# Designing a nanobody against an Actinomycetes anti-sigma factor

The target was an anti-sigma factor from Actinomycetes: MSDDITGGPDADADETHGTDEIDGVSIELSNDEALVLFEWLAHRDEAGDLPLEDAAEQRVLSDIHAGLEIALEDALSPEYAELLAAARKNVRDAPQ

The starting nanobody, numbered sequentially rather than by an antibody scheme, was: EVQLVESGGGLVQAGGSLRLSCVASGITISKRFMAWYRQPPGNERDWVATIGPPKTKYADSVKGRFTVSRDNAKNTLYLQMNSLEPEDTATYYCWDRRLEIWGQGTLVTVSS

The predicted pose of the binder on its target:
């Protein structure tokens, strides 16, 4: 039987302690990679030109874009153009 | 042709307020990364603030006094300037990051 939200503490059984992440995937990007991806996502969002097939794709990209903006100190920097150019060069030239 | 046209500059007493406008044509400003810069007389152009969706970043010298906003329906970027000081005297410029275009500027003079 579904319970209404009244009275007591929230029914959030997944406390912040004691459990491994059960449904998460982590990806590590260098600062340069993150800045390059951020710029691409910002441009796509501005232009509205991605041929998305499902609303879930839009949601995932929006979440990634927002996460990158929060994580990147340089996203709104007045030196952005120089930082982006350096980041692109570093990513292009990185050993594969 | 893409143009940015600033307006709203003028003479204001120290402690006063002023709102600048930057009307864009040829582009839609929603979701764009745009900025305000200023050039004090006899000095280089200084960064004031950058707006992107959804955040805005400010230079330390204006933080808490200046606010950037946009009105998408009017395709206009605003700079609200409060608690103005004589050192805020400058020509103020609107700038679009992707296209790297500038407006013509609008002069703000803050008298003591």
């Amino acid at each position: 039987m579904s319970d209404d939200i009244t009275g007591g503490p929230d029914a959030d059984a997944d406390e912040t302690h004691g459990t491994d992440e059960i449904d998460g995937v982590s990806i590590e990007l260098s600062n340069d990679e993150a800045l390059v991806l951020f710029e691409w996502l910002a441009h796509r969002d501005e232009a509205g030109d991605l041929p998305l097939e499902d609303a879930a794709e839009q949601r995932v990209l929006s979440d990634i874009h927002a996460g990158l903006e929060i994580a990147l100190e340089d996203a709104l920097s007045p030196e952005y153009a120089e930082l982006l150019a350096a980041a692109r060069k570093n990513v292009r030239d990185a050993p594969q | 042709e893409v143009q940015l046209v600033e307006s709203g500059g003028g003479l204001v007493q120290a402690g006063g307020s002023l709102r600048l406008s930057c009307v864009a044509s040829g582009i839609t400003i929603s979701k764009r990364f745009m900025a305000w810069y200023r050039q004090p007389p006899g000095n280089e152009r200084d960064w004031v603030a950058t707006i992107g969706p959804p955040k805005t970043k400010y230079a330390d010298s204006v933080k808490g006094r200046f606010t950037v906003s946009r009105d998408n329906a009017k395709n206009t970027l605003y700079l609200q300037m409060n608690s103005l000081e004589p050192e805020d005297t400058a020509t103020y410029y609107c700038w679009d990051r992707r296209l790297e275009i500038w407006g013509q500027g609008t002069l703000v003079t803050v008298s003591s």

All structures and outcomes below are computed predictions, not measurements, and real binding may differ.

## The CDR3 arginines

The first mutant, Arg97→Gln in the binder's CDR3, ranked lower than the starting design, which remained the current lead. Arg97 had hydrogen-bonded to the backbone of target Ala75 and rested against Tyr80. The mutant could not be placed reliably on the target, but the shorter, uncharged glutamine may have been unable to serve both partners.

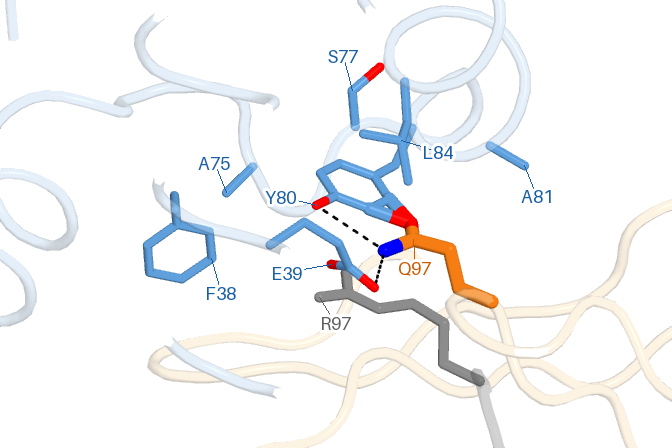
Arg97→Gln near target Ala75 and Tyr80, with the old side chain in gray, the new one in orange and target residues in blue. Throughout, dashed lines are the polar contacts of just the one model drawn; the text counts only contacts that most of the models share.

Next door, Arg98→Tyr was predicted to be harmful and was dropped. Arg98 had lain against target His43 and Glu46, hydrogen-bonding to the first and forming a salt bridge with the second. Again no dependable complex emerged. A rigid aromatic ring may have fitted poorly where a flexible chain had been.

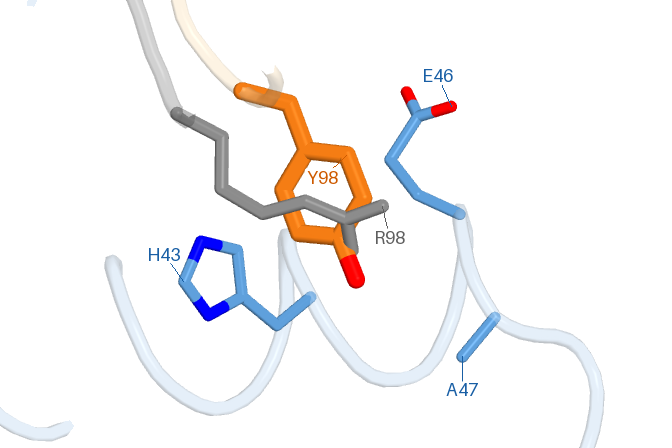
Arg98→Tyr near target His43 and Glu46.

## The CDR2 loop

Pro53→Leu ranked far higher, and this mutant became the current lead. The proline had only grazed target Glu69, whereas leucine packed against His65 and hydrogen-bonded to Glu69 through its backbone. Binder Lys55 also gained hydrogen bonds to Glu69. Proline has no backbone NH and restricts a loop's shape, so removing it probably let CDR2 settle against the helix.

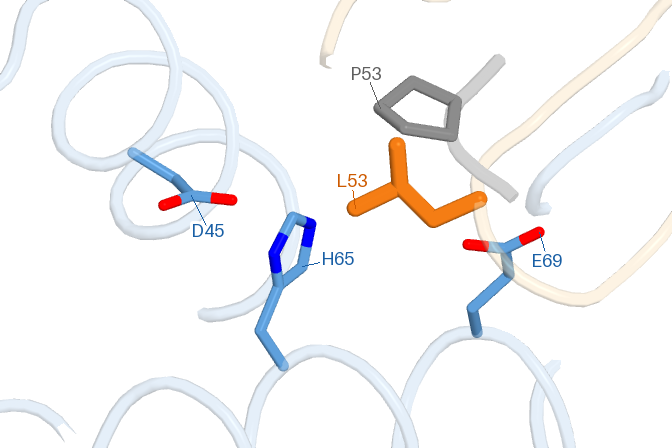
Pro53→Leu near target His65 and Glu69.

Further along CDR2, Lys57→Gln was computed to be strongly unfavorable and was discarded. Lys57 had packed against target Leu76, and the mutant's position on the target was uncertain. Lysine's long hydrocarbon stem, or its charge near an acidic target, may have mattered, but that one contact did not explain so large a loss.

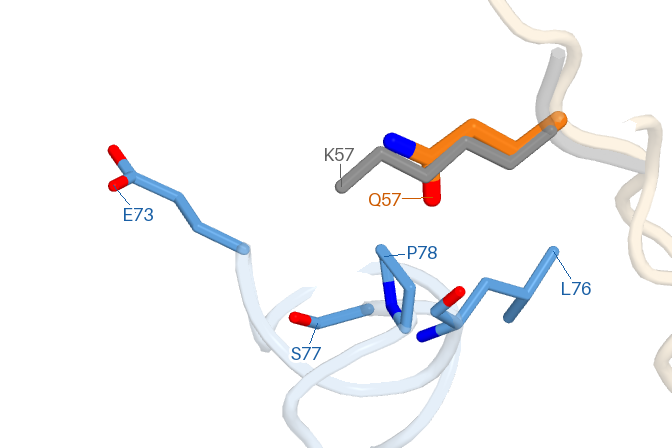
Lys57→Gln near target Glu73 and Leu76.

Pro54→Val was predicted to be very helpful and was carried forward. Valine kept the proline's packing against target Glu69 and Ile70 and added a backbone hydrogen bond to Glu69. The gain came although binder Lys31 lost its salt bridge to target Asp45 and binder Phe33 lost contact with Glu69. Once more, a freed backbone NH was a likely cause.

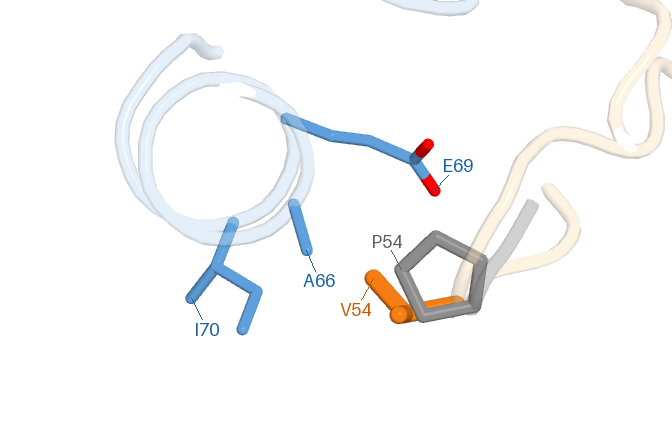
Pro54→Val near target Glu69 and Ile70.

## Around target Glu46

In CDR1, Arg32→Lys left the ranking about the same and was not adopted. Lysine touched target Glu46 without forming the arginine's salt bridge. Elsewhere, binder Arg98 lost a salt bridge to target Glu39, while binder Phe33 reached His65. These ion pairs seemed to contribute little, as is common where water competes for charges.

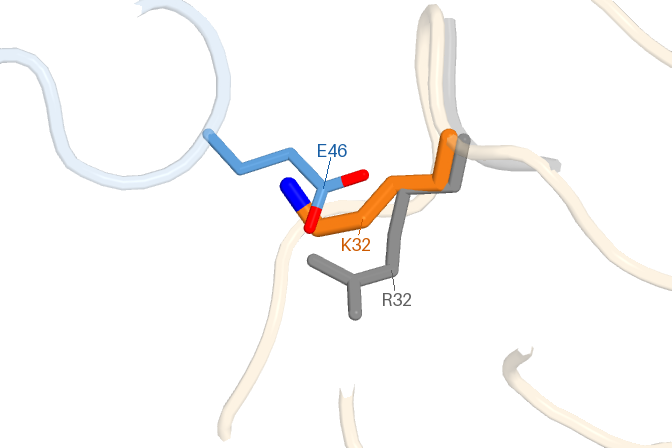
Arg32→Lys near target Glu46.

Arg98→Thr was predicted to be harmless, though no improvement, so the current lead stood. Threonine kept contact with target His43 but gave up the salt bridges to Glu39 and Glu46. Binder Phe33 gained packing on target Ala42 and His65, and binder Leu53 on Ala66. Positive charge thus appeared dispensable here, and tyrosine's earlier penalty may have reflected its bulk, although it was tested on a different lead.

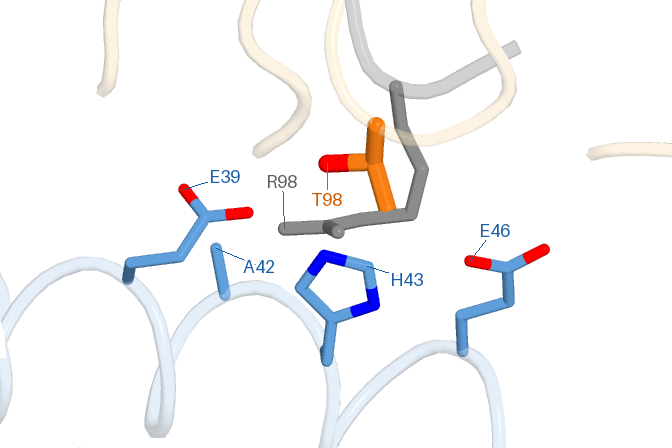
Arg98→Thr near target Glu39, His43 and Glu46.

## Around target His65

With Leu53→Gln, the ranking hardly moved, and leucine was retained. Glutamine preserved the packing on target His65 and the backbone bond to Glu69, and added a hydrogen bond to His65. Binder Phe33 and Lys55 also picked up contacts. The new polar bond may simply have offset the cost of stripping water from the amide.

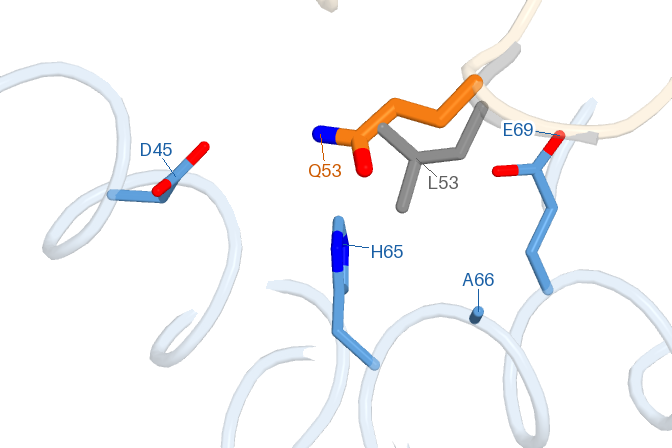
Leu53→Gln near target His65 and Glu69.

The CDR1 mutation Phe33→Tyr was computed to be favorable and entered the current lead. Phenylalanine had packed on target Phe38 and Leu76. Tyrosine kept both, extended to Ala42, His65 and Glu69, and hydrogen-bonded to the last two, while binder Leu53 gained contact with Ala66. The added hydroxyl apparently let one residue link a hydrophobic patch to its polar rim.

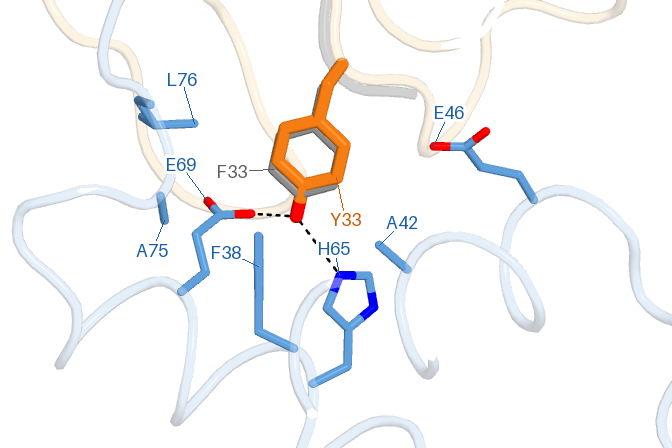
Phe33→Tyr among target Phe38, Ala42, His65, Glu69 and Leu76.

## Beside the target's Ala75 and Leu76

Arg97→Tyr ranked lower and was set aside. Tyrosine still packed on target Tyr80, but hydrogen-bonded to the backbone of Leu76 and Ser77 instead of Ala75. Contacts also shifted at binder Tyr33 and Arg98, the latter losing its packing on target Glu46. Since glutamine had also fared worse, arginine's charge or its bond to Ala75 was probably what counted.

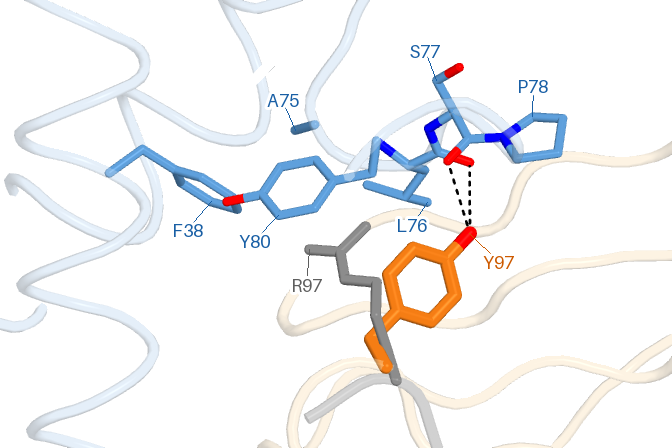
Arg97→Tyr near target Ala75, Leu76, Ser77 and Tyr80.

Gly52→Asp, in CDR2, was predicted to be very harmful and was rejected. Glycine had made only glancing contact with target Glu69 and Leu76, and the mutant yielded no trustworthy binding arrangement. Aspartate probably crowded a tight space and put a negative charge beside Glu69. The loop may also have needed glycine's backbone flexibility.

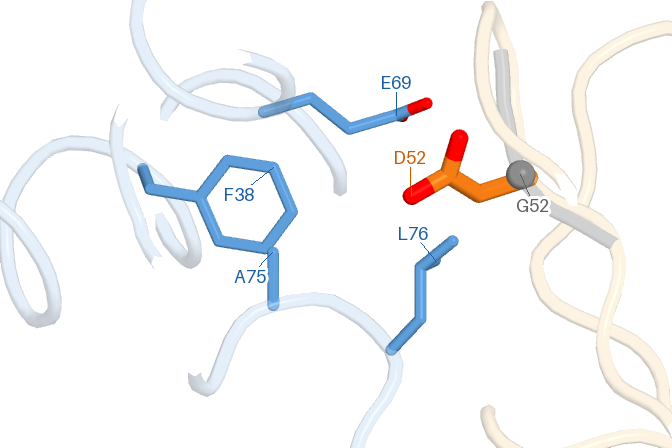
Gly52→Asp, overlaid on the earlier design's pose, near target Glu69 and Leu76.

## Along the helix bearing target Glu69

Tried again with Tyr33 in place, Leu53→Gln ranked level with the current lead, which was kept. Glutamine hydrogen-bonded to target Asp45 and His65 and held the backbone bond to Glu69, while contact with Ala66 passed to binder Val54. Binder Arg32 and Tyr33 lost packing on target Glu46 and Ala42, respectively. Extra hydrogen bonds again brought no net benefit.

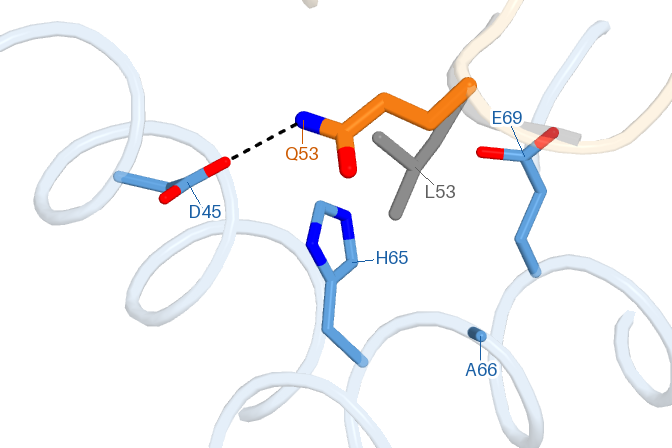
Leu53→Gln near target Asp45, His65, Ala66 and Glu69.

Leu53→Tyr was computed to be neutral and was not taken up. The ring kept leucine's contacts and added packing and a hydrogen bond at target Ser62. Binder Val54 traded its packing on target Glu69 for Ala66. Position 53 evidently had room for a large side chain but little use for one.

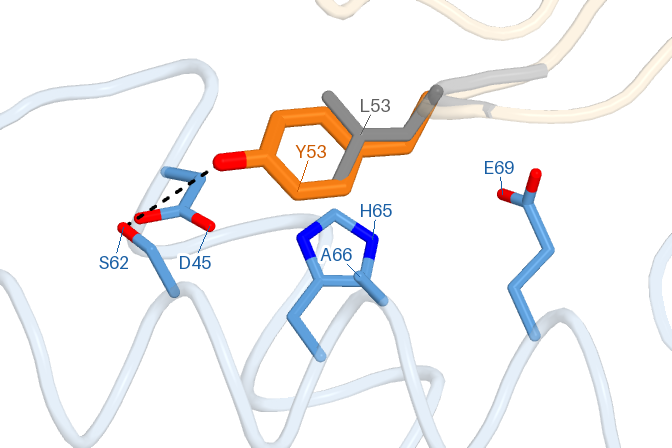
Leu53→Tyr near target Ser62, His65, Ala66 and Glu69.

Back in CDR1, Tyr33→Leu was computed to be unfavorable, so tyrosine stayed. Leucine still touched target Phe38 and Leu76 but lost Ala42 and both hydrogen-bond partners, His65 and Glu69. Binder Leu53 also lost contact with Ala66, and new contacts from binder Lys55 did not compensate. As with phenylalanine, hydrophobic packing alone seemed to meet only part of this site's needs.

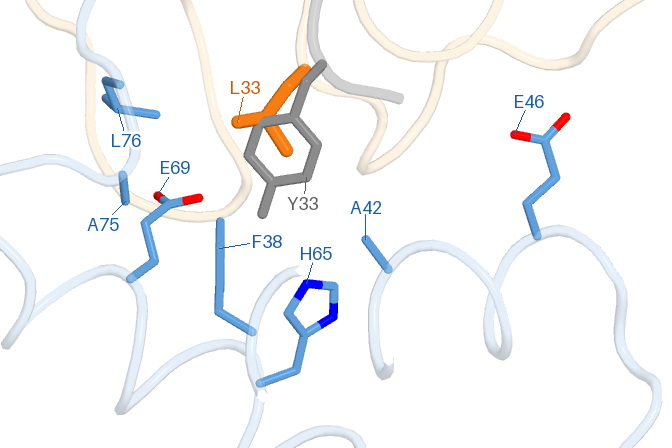
Tyr33→Leu among target Phe38, His65, Glu69 and Leu76.

Lys55→Gly made no appreciable difference to the ranking and was not carried forward. Packing on target Ile70 disappeared, but the backbone bond to Glu69 survived. Binder Thr50 gained a hydrogen bond to the backbone of target Leu76, and binder Val54 touched Ala66. Position 55 therefore appeared to act mainly through its backbone.

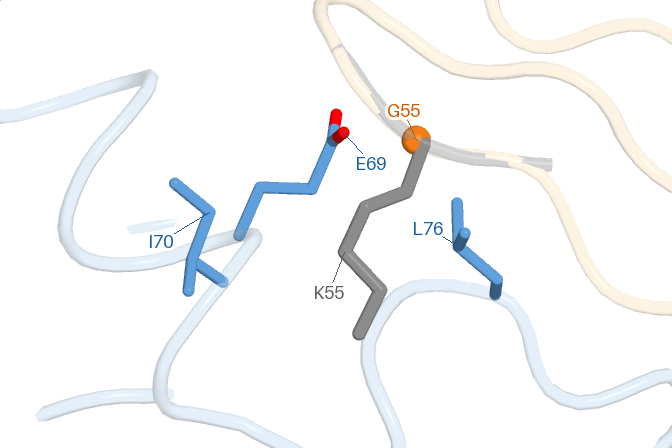
Lys55→Gly near target Glu69 and Ile70.

Leu53→Phe was predicted to be neither helpful nor harmful, leaving the current lead unchanged. Phenylalanine added packing on target Asp45 and Ser62 to leucine's contacts. Every replacement for Pro53 had touched His65 and made the same backbone bond to Glu69, which suggested that these shared features mattered more than side-chain identity.

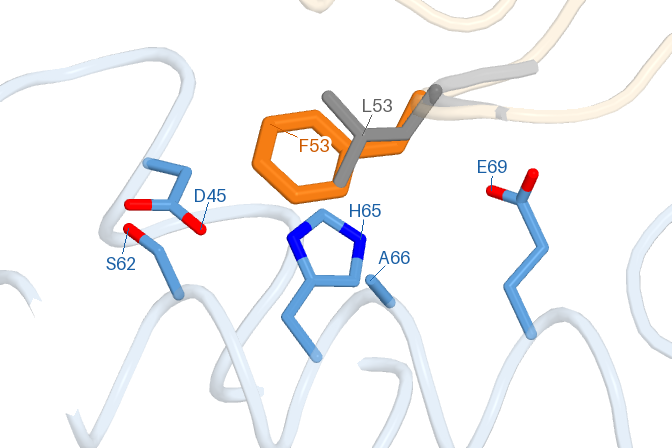
Leu53→Phe near target Asp45, Ser62, His65 and Glu69.

## The resulting complex

The best design carried Phe33→Tyr + Pro53→Leu + Pro54→Val. It ranked far higher than the starting nanobody, and its interface was predicted with confidence.

Its sequence was: EVQLVESGGGLVQAGGSLRLSCVASGITISKRYMAWYRQPPGNERDWVATIGLVKTKYADSVKGRFTVSRDNAKNTLYLQMNSLEPEDTATYYCWDRRLEIWGQGTLVTVSS

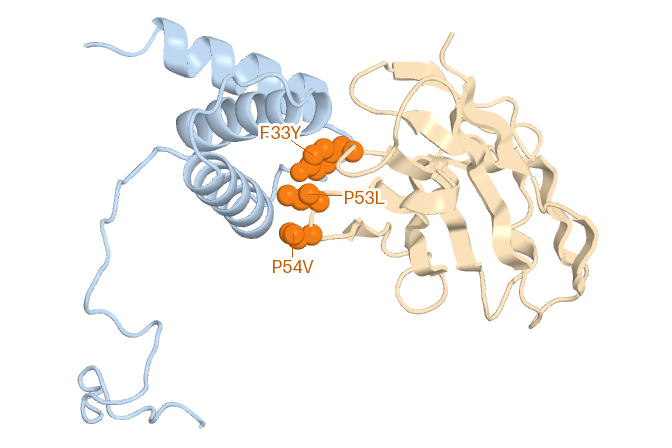
The whole final complex, with the target in pale blue, the binder in pale orange and the side chains that differ from the start as orange spheres.

## What this target wants from a binder

The predictions favor a CDR2 whose backbone hydrogen-bonds to target Glu69 from binder positions 53 to 55. Proline is best avoided at 53 and 54. Leucine, glutamine, tyrosine and phenylalanine served about equally at 53, valine suited 54, and 55 needed no side chain.

Side-chain identity mattered more elsewhere in the binder. The predictions favor tyrosine at 33, packing on target Phe38 and Leu76 while bonding to His65 and Glu69. They also favor arginine at 97, against target Ala75 and Tyr80, lysine at 57, against Leu76, and glycine at 52, although 52 and 57 each faced only one alternative.

The salt bridges from binder positions 32 and 98 appeared individually expendable. The substitutions to avoid are aspartate at 52, glutamine at 57, glutamine or tyrosine at 97, leucine at 33 and probably tyrosine at 98.